The target is a protein from Bacteroidales in the TolC family, known for forming outer-membrane export channels, and the sequence here may be just one domain of it.

Target sequence: MVCRGGRKVQLGSLWKNKHHIRQARAEHRQSWEALALAREGVENAVQANYTNLLTSYTEVKTQQKQVELANQNYSVVQNRYQNDLALLTDMVDASNMKLSAEMALVNARIGMLYNFYTLKYVTNTL

The binder, a 94-residue helical miniprotein, meets it through its third and fourth helices.

Starting binder: MEKEVKKLMKAVKKLLKDIDEENYKEVKKAQKKFRKAIRKGGEKEIDSILEPQERKFKMFSEYKDENEELFKLFLRKYLRILKLIEPELKKESS

In silico complex, binder last:
């Protein structure tokens, strides 16, 4: 029987309707719980990405200091070399150390840039 | 040896200003000529310094399209080392 505006017809229909109502409430509750877990997952991802950005910023600062130290060492070795107190190979070693520090800083900056855009992407998806 | 190192330094400076295949090949050619002159002149210490630089030049050149900044950093170091070597060749010319 087609119900007009919700008139229920038979006792069997009442049993079916009660069962469907309970099932719909359980599915609704499961849907809300799934939504809550999804929201918590987004919040955790944002926090993890923020931590990654902070860590990469610290890494950039560390590598900036290492470049500064390598430049100071290069200047010291260069002065000693000009005064015949250091060998040519000492200058080559200092130059290699300076390059290593400069490359580490480049890599740290790229890593921080990646983490910045990753955080921006995650926050833009909510 | 002095002529060859100056040609190599000029080629490296040109490559540093403009990263392209022709300038890369010019550096490779100048490397071979300089290395040959160093070995003929018996400069063993300088030869031992040059060998790893040339190996690394080839290695870092693989970044010239993908990460030009790293290749340029190497080229600046390479040029600094050549600038250190040049006056040593003048001291030991006989």
């Amino acid at each position: 029987m087609v119900c007009r505006g919700g008139r229920k017809v038979q006792l069997g229909s009442l049993w079916k309707n009660k069962h469907h109502i309970r099932q719909a409430r359980a599915e609704h509750r499961q849907s809300w719980e799934a939504l809550a877990l999804a929201r918590e997952g987004v919040e955790n991802a944002v926090q993890a990405n923020y931590t990654n950005l902070l860590t990469s910023y610290t890494e950039v600062k560390t590598q900036q200091k290492q470049v500064e130290l390598a430049n100071q060492n290069y200047s010291v070795v260069q002065n000693r070399y000009q005064n015949d107190l250091a060998l040519l190979t000492d200058m080559v070693d200092a130059s290699n150390m300076k390059l290593s520090a400069e490359m580490a800083l480049v890599n740290a900056r790229i890593g921080m840039l990646y983490n910045f855009y990753t955080l921006k992407y995650v926050t833009n998806t909510l | 040896m002095e002529k060859e190192v100056k040609k190599l330094m000029k080629a490296v400076k040109k490559l540093l200003k403009d990263i392209d295949e022709e300038n890369y090949k010019e550096v490779k050619k100048a490397q071979k000529k300089f290395r040959k002159a160093i070995r003929k002149g018996g400069e063993k210490e300088i030869d031992s310094i040059l060998e790893p630089q040339e190996r690394k030049f080839k290695m870092f050149s693989e970044y010239k399209d993908e990460n030009e900044e790293l290749f340029k950093l190497f080229l600046r170091k390479y040029l600094r080392i050549l600038k250190l070597i040049e006056p040593e060749l003048k001291k030991e010319s006989s």

The site runs from target Y74 to I110 and is helical apart from the loop holding D84. All structures and binding outcomes here are computed, and none has been tested by experiment. Each design is compared with the parent sequence, meaning the best one so far.

Q: How does F60W rate as a change to the binder?

A: Beneficial, by prediction. Position 60, in helix 3, rests against target M103 with either side chain. The larger indole plausibly covers more of that flexible, nonpolar methionine. W60 is carried forward.

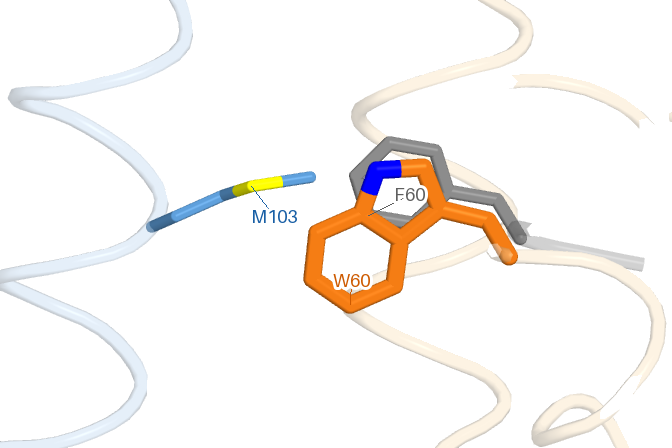
F60W beside target M103, with the old side chain in gray, the new one in orange and target residues in blue. Each close-up shows one of several predicted models, with close polar atoms joined by dashes; the text follows the consensus of the predictions, so the two can differ.

Q: Do L73I and F74H together compromise binding?

A: Yes, severely in the prediction, which finds no reliable bound arrangement. In the parent's helix 4, L73 lies against target E102 and M103, while F74 grazes L99 and M103. Isoleucine branches closer to the backbone and histidine is more polar, so either could disturb this greasy patch. The parent stays.

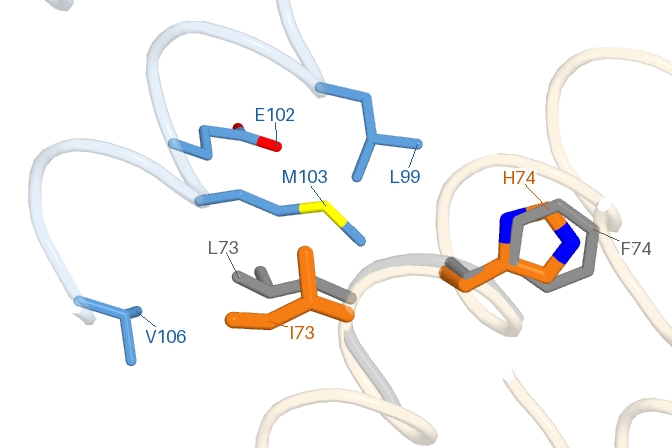
L73I and F74H laid onto the parent's pose, with target L99, E102, M103 and V106.

Q: Is the binder improved by F74Y?

A: It appears not; predicted binding worsens and F74 is kept. Both rings only brush target L99 and M103, so the contacts do not explain the loss. The added hydroxyl may be awkward in nonpolar surroundings.

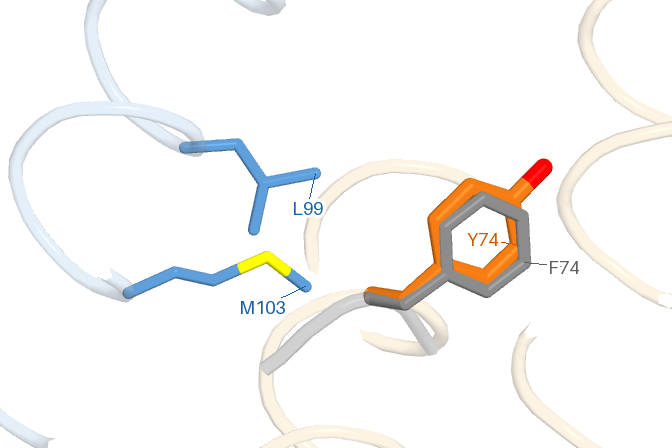
F74Y with target L99 and M103.

Q: Do P87G and E88K, both in helix 4, help or hurt?

A: They help in the model, and both join the parent sequence. Position 87 has no lasting target contact either way. Binder 88 trades a hydrogen bond to target Y81 for packing on target L88. Binder I81 also gains contact with target S95, binder L84 with target L88, and binder K91 forms a salt bridge with target D84. Removing proline may let the helix settle, and lysine may suit the nearby aspartate better than glutamate does, but neither change can be credited alone.

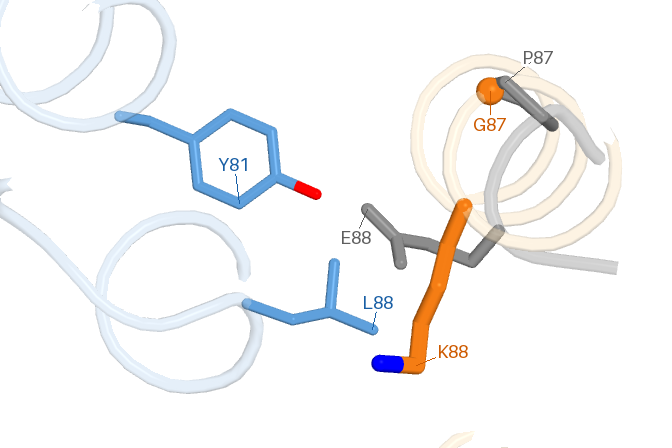
E88K and P87G with target Y81 and L88.

Q: Does E22K reduce binding to the target?

A: No, predicted binding holds about level. Neither side chain at this helix 2 position makes steady contact with the target, which probably explains why reversing the charge matters so little. The change is not adopted.

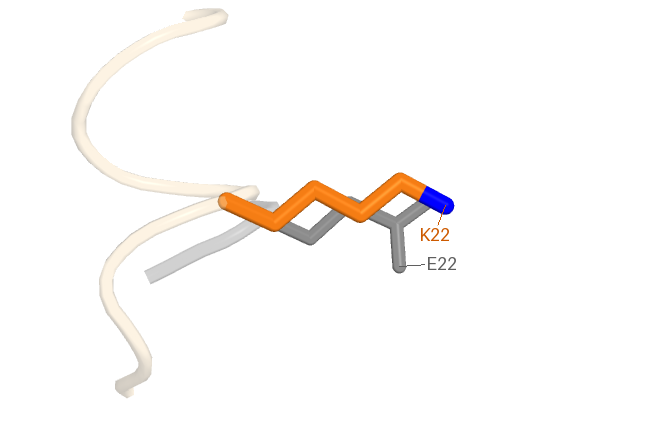
E22K, with no target residue close enough to draw.

Q: Would the K56Y design be preferred over the parent sequence?

A: No, the parent is predicted to bind better and remains. K56, in helix 3, lightly touches target N96, whereas tyrosine finds no steady partner. The salt bridge from binder K91 to target D84 also disappears, suggesting that the stiff ring shifts the fit further along the interface.

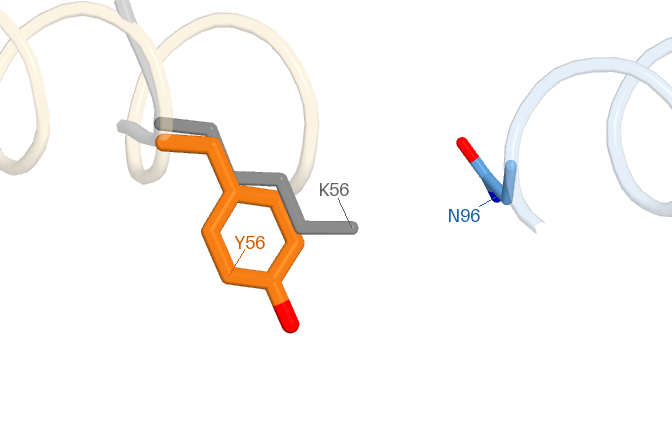
K56Y with target N96.

Q: How do E69D and R80H rate as a pair?

A: Very harmful, the model says, leaving no trustworthy pose, so both are dropped. In helix 4, E69 packs against target V106, and R80 lies along target K98 despite their like charges. Both replacements are shorter and may fail to reach these partners, though this design cannot separate their effects.

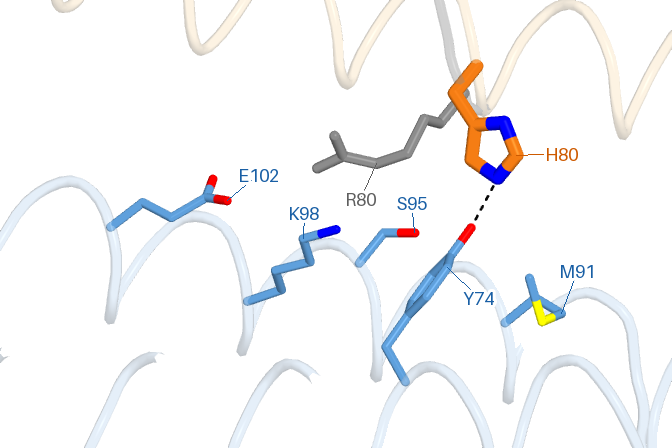
R80H with target Y74, M91, S95, K98 and E102.

Q: Does K77R compromise binding?

A: Yes, predicted binding falls sharply and the complex becomes uncertain. K77, in helix 4, sits against target S95 and L99 and hydrogen-bonds to N96. Arginine preserves the charge, so its broader tip may simply not fit. It is rejected.

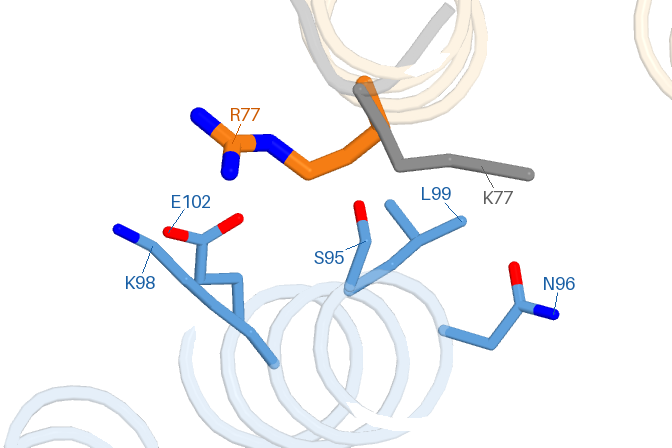
K77R with target S95, N96, K98, L99 and E102.

Q: Is the binder improved by R80V?

A: It appears not; computed binding worsens and R80 stays. Valine removes the like-charge pairing with target K98 but also the packing against it, and merely skims target Y74 and S95. Binder I81 loses S95 too. Arginine's reach seems to be worth more than any repulsion costs.

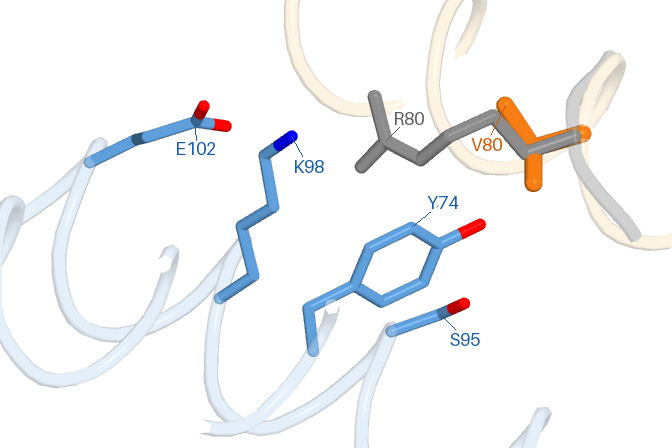
R80V with target Y74, S95, K98 and E102.

Q: Does K77V help or hurt?

A: It hurts, by prediction, and is set aside. Valine still packs on target S95 and L99 but cannot hydrogen-bond to N96. Binder R80 loses target K98, and binder L84 loses target L88. A branched, wholly nonpolar side chain may sit poorly beside these polar groups.

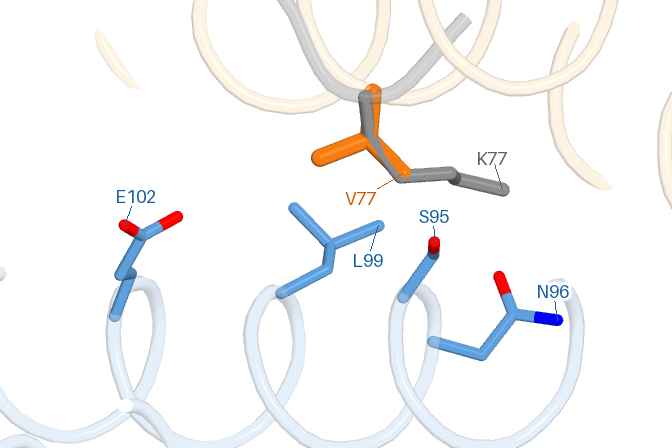
K77V with target S95, N96, L99 and E102.

Q: Does L84M reduce binding to the target?

A: Yes, greatly in the model, which can no longer place the binder confidently. L84, in helix 4, nestles against target Y81, L88 and M91. Methionine is also nonpolar, so leucine's compact, branched shape probably matters. L84 is retained.

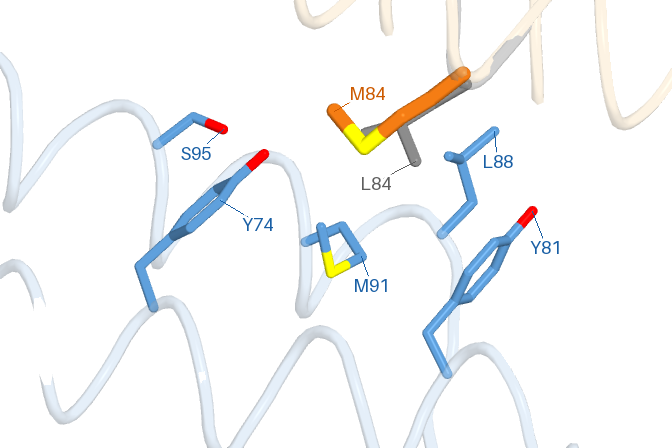
L84M with target Y74, Y81, L88, M91 and S95.

Q: Would the L84Y design be preferred over the parent sequence?

A: No, the parent is predicted to bind far better and stands. The tyrosine design has no dependable pose. A rigid ring with a hydroxyl plausibly crowds the space that leucine fills among target Y81, L88 and M91.

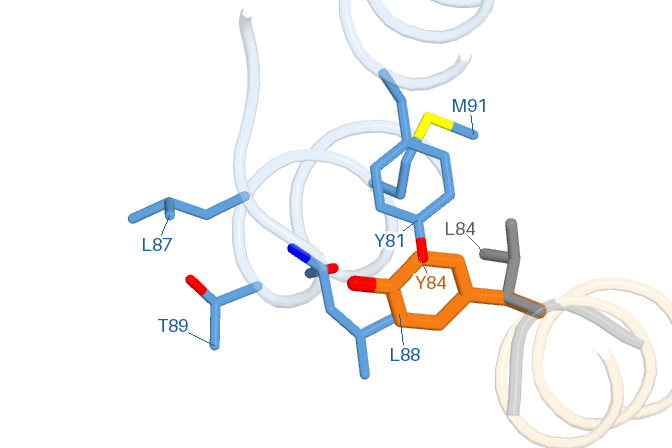
L84Y laid onto the parent's pose, with target Y81, L87, L88, T89 and M91.

Q: How does R80S rate?

A: Harmful, according to the prediction, so it is discarded. Serine gives up the packing on target K98 and only just reaches S95. As with valine, shedding the positive charge apparently fails to repay the lost contact.

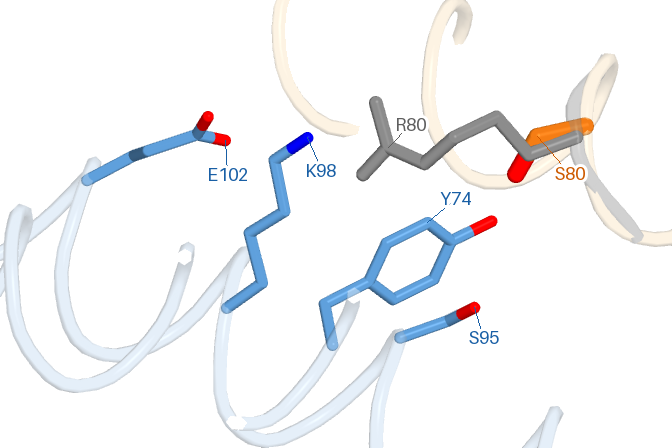
R80S with target Y74, S95, K98 and E102.

Q: Does I49V compromise binding?

A: Yes, modelled binding weakens, and I49 is kept. In helix 3, isoleucine covers target L88, T89 and V92. Valine, one carbon smaller, misses T89, while binder I81 loses target S95 and binder K88 loses target L88. That one carbon may help seat both helices.

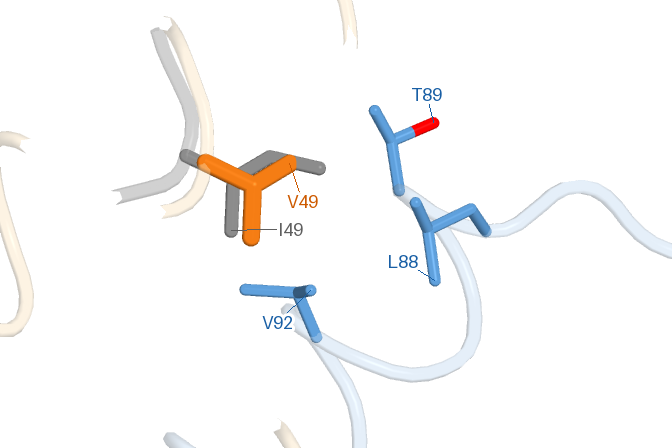
I49V with target L88, T89 and V92.

Q: Is the binder improved by K77S?

A: It appears so; predicted binding strengthens and S77 enters the parent sequence. Serine keeps the contact with target L99 but gives up S95 and N96. Binder Q53 now hydrogen-bonds to N96, binder R80 hydrogen-bonds to S95, and binder E45 packs on T89, although binder L84 loses target L88. A small polar residue may leave room for its neighbors to engage, in a way that bulky arginine and nonpolar valine do not.

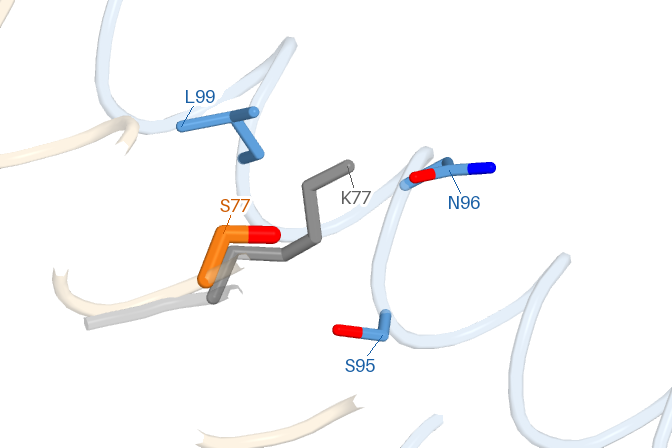
K77S with target S95, N96 and L99.

Q: Does E69D alone help or hurt?

A: Neither, in the prediction, and E69 stays. The shorter aspartate only grazes target V106, and the contacts from binder E45 to T89 and Q53 to N96 vanish without evident cost. This points toward R80H in the earlier paired failure, though the parent has since changed.

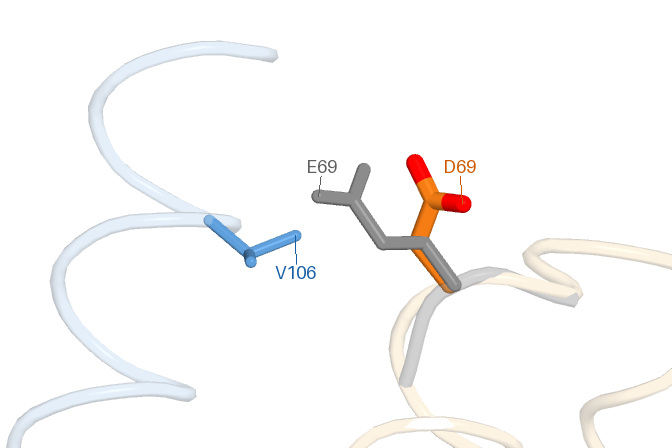
E69D with target V106.

Q: Do P52Q and R80N together reduce binding?

A: No, computed binding is about the same, and the parent is unchanged. Position 52, in helix 3, has no steady target contact before or after. N80 loses arginine's contacts with target S95 and K98, but binder S77 hydrogen-bonds to S95 and binder K56 to N96. These bonds may compensate, though the share of each change is unknown.

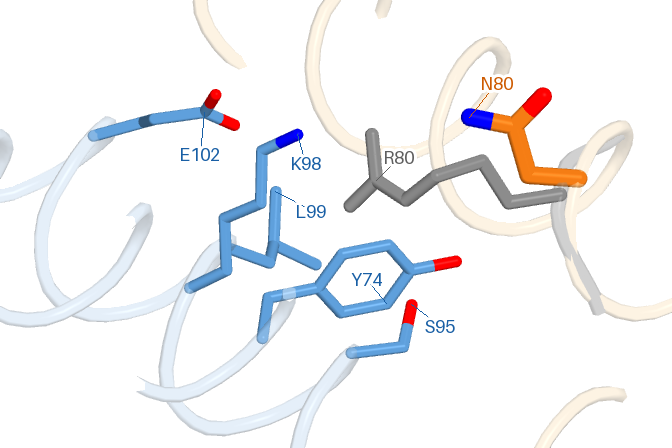
R80N with target Y74, S95, K98, L99 and E102.

Q: Would a design with F74N and L84W be preferred over the parent sequence?

A: No, the parent is predicted to bind far better, so neither is kept. N74 packs on target L99, where phenylalanine brushed L99 and M103. W84 reaches target Y74, M91 and S95, where leucine now touches only M91. Binder S77 gains a hydrogen bond to S95, while binder Q53 loses its bond to N96. The added contacts do not explain the drop. Oversized tryptophan or polar asparagine could be responsible, as both positions also fare poorly with other replacements.

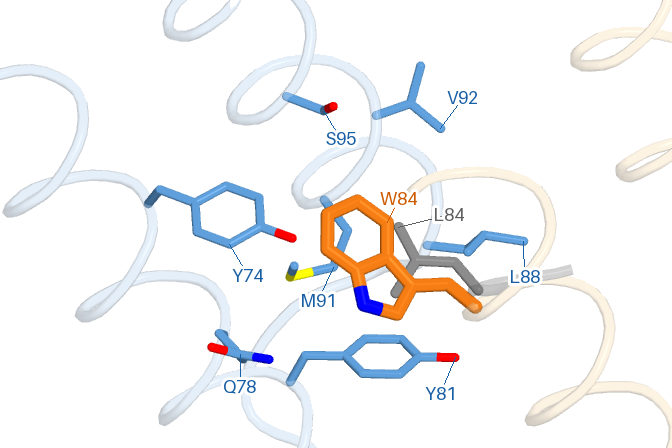
L84W with target Y74, Q78, Y81, L88, M91, V92 and S95.

The best design overall carries F60W, K77S, P87G and E88K. It is predicted to bind far better than the start, with a confidently modelled interface.

Final binder: MEKEVKKLMKAVKKLLKDIDEENYKEVKKAQKKFRKAIRKGGEKEIDSILEPQERKFKMWSEYKDENEELFKLFLRSYLRILKLIEGKLKKESS

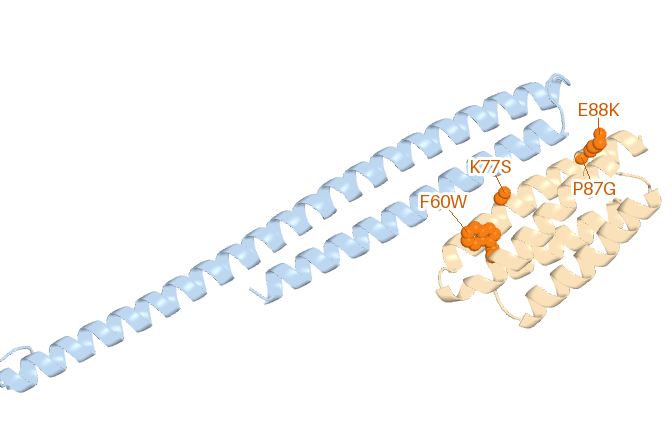
The whole final complex, with the target pale blue, the binder pale orange and side chains that differ from the start as orange spheres.

For this target, the predictions favor closely fitted nonpolar side chains on two patches. Binder W60, L70 and L73 cover target M103, with L70 and E69 reaching V106. Binder I49, I81 and L84 cover target L88, V92 and M91. Between the patches, they favor a small serine at binder 77, with Q53 and R80 supplying hydrogen bonds to target N96 and S95. At the end of helix 4, they favor G87 and K88 as a pair.

The changes predicted to weaken binding, and so to be avoided, are shortening I49, replacing L84 with methionine or an aromatic, making F74 more polar, and placing tyrosine at 56, arginine or valine at 77, or valine or serine alone at 80. Even conservative swaps can be costly in these models, where side-chain shape seems to matter as much as chemical class.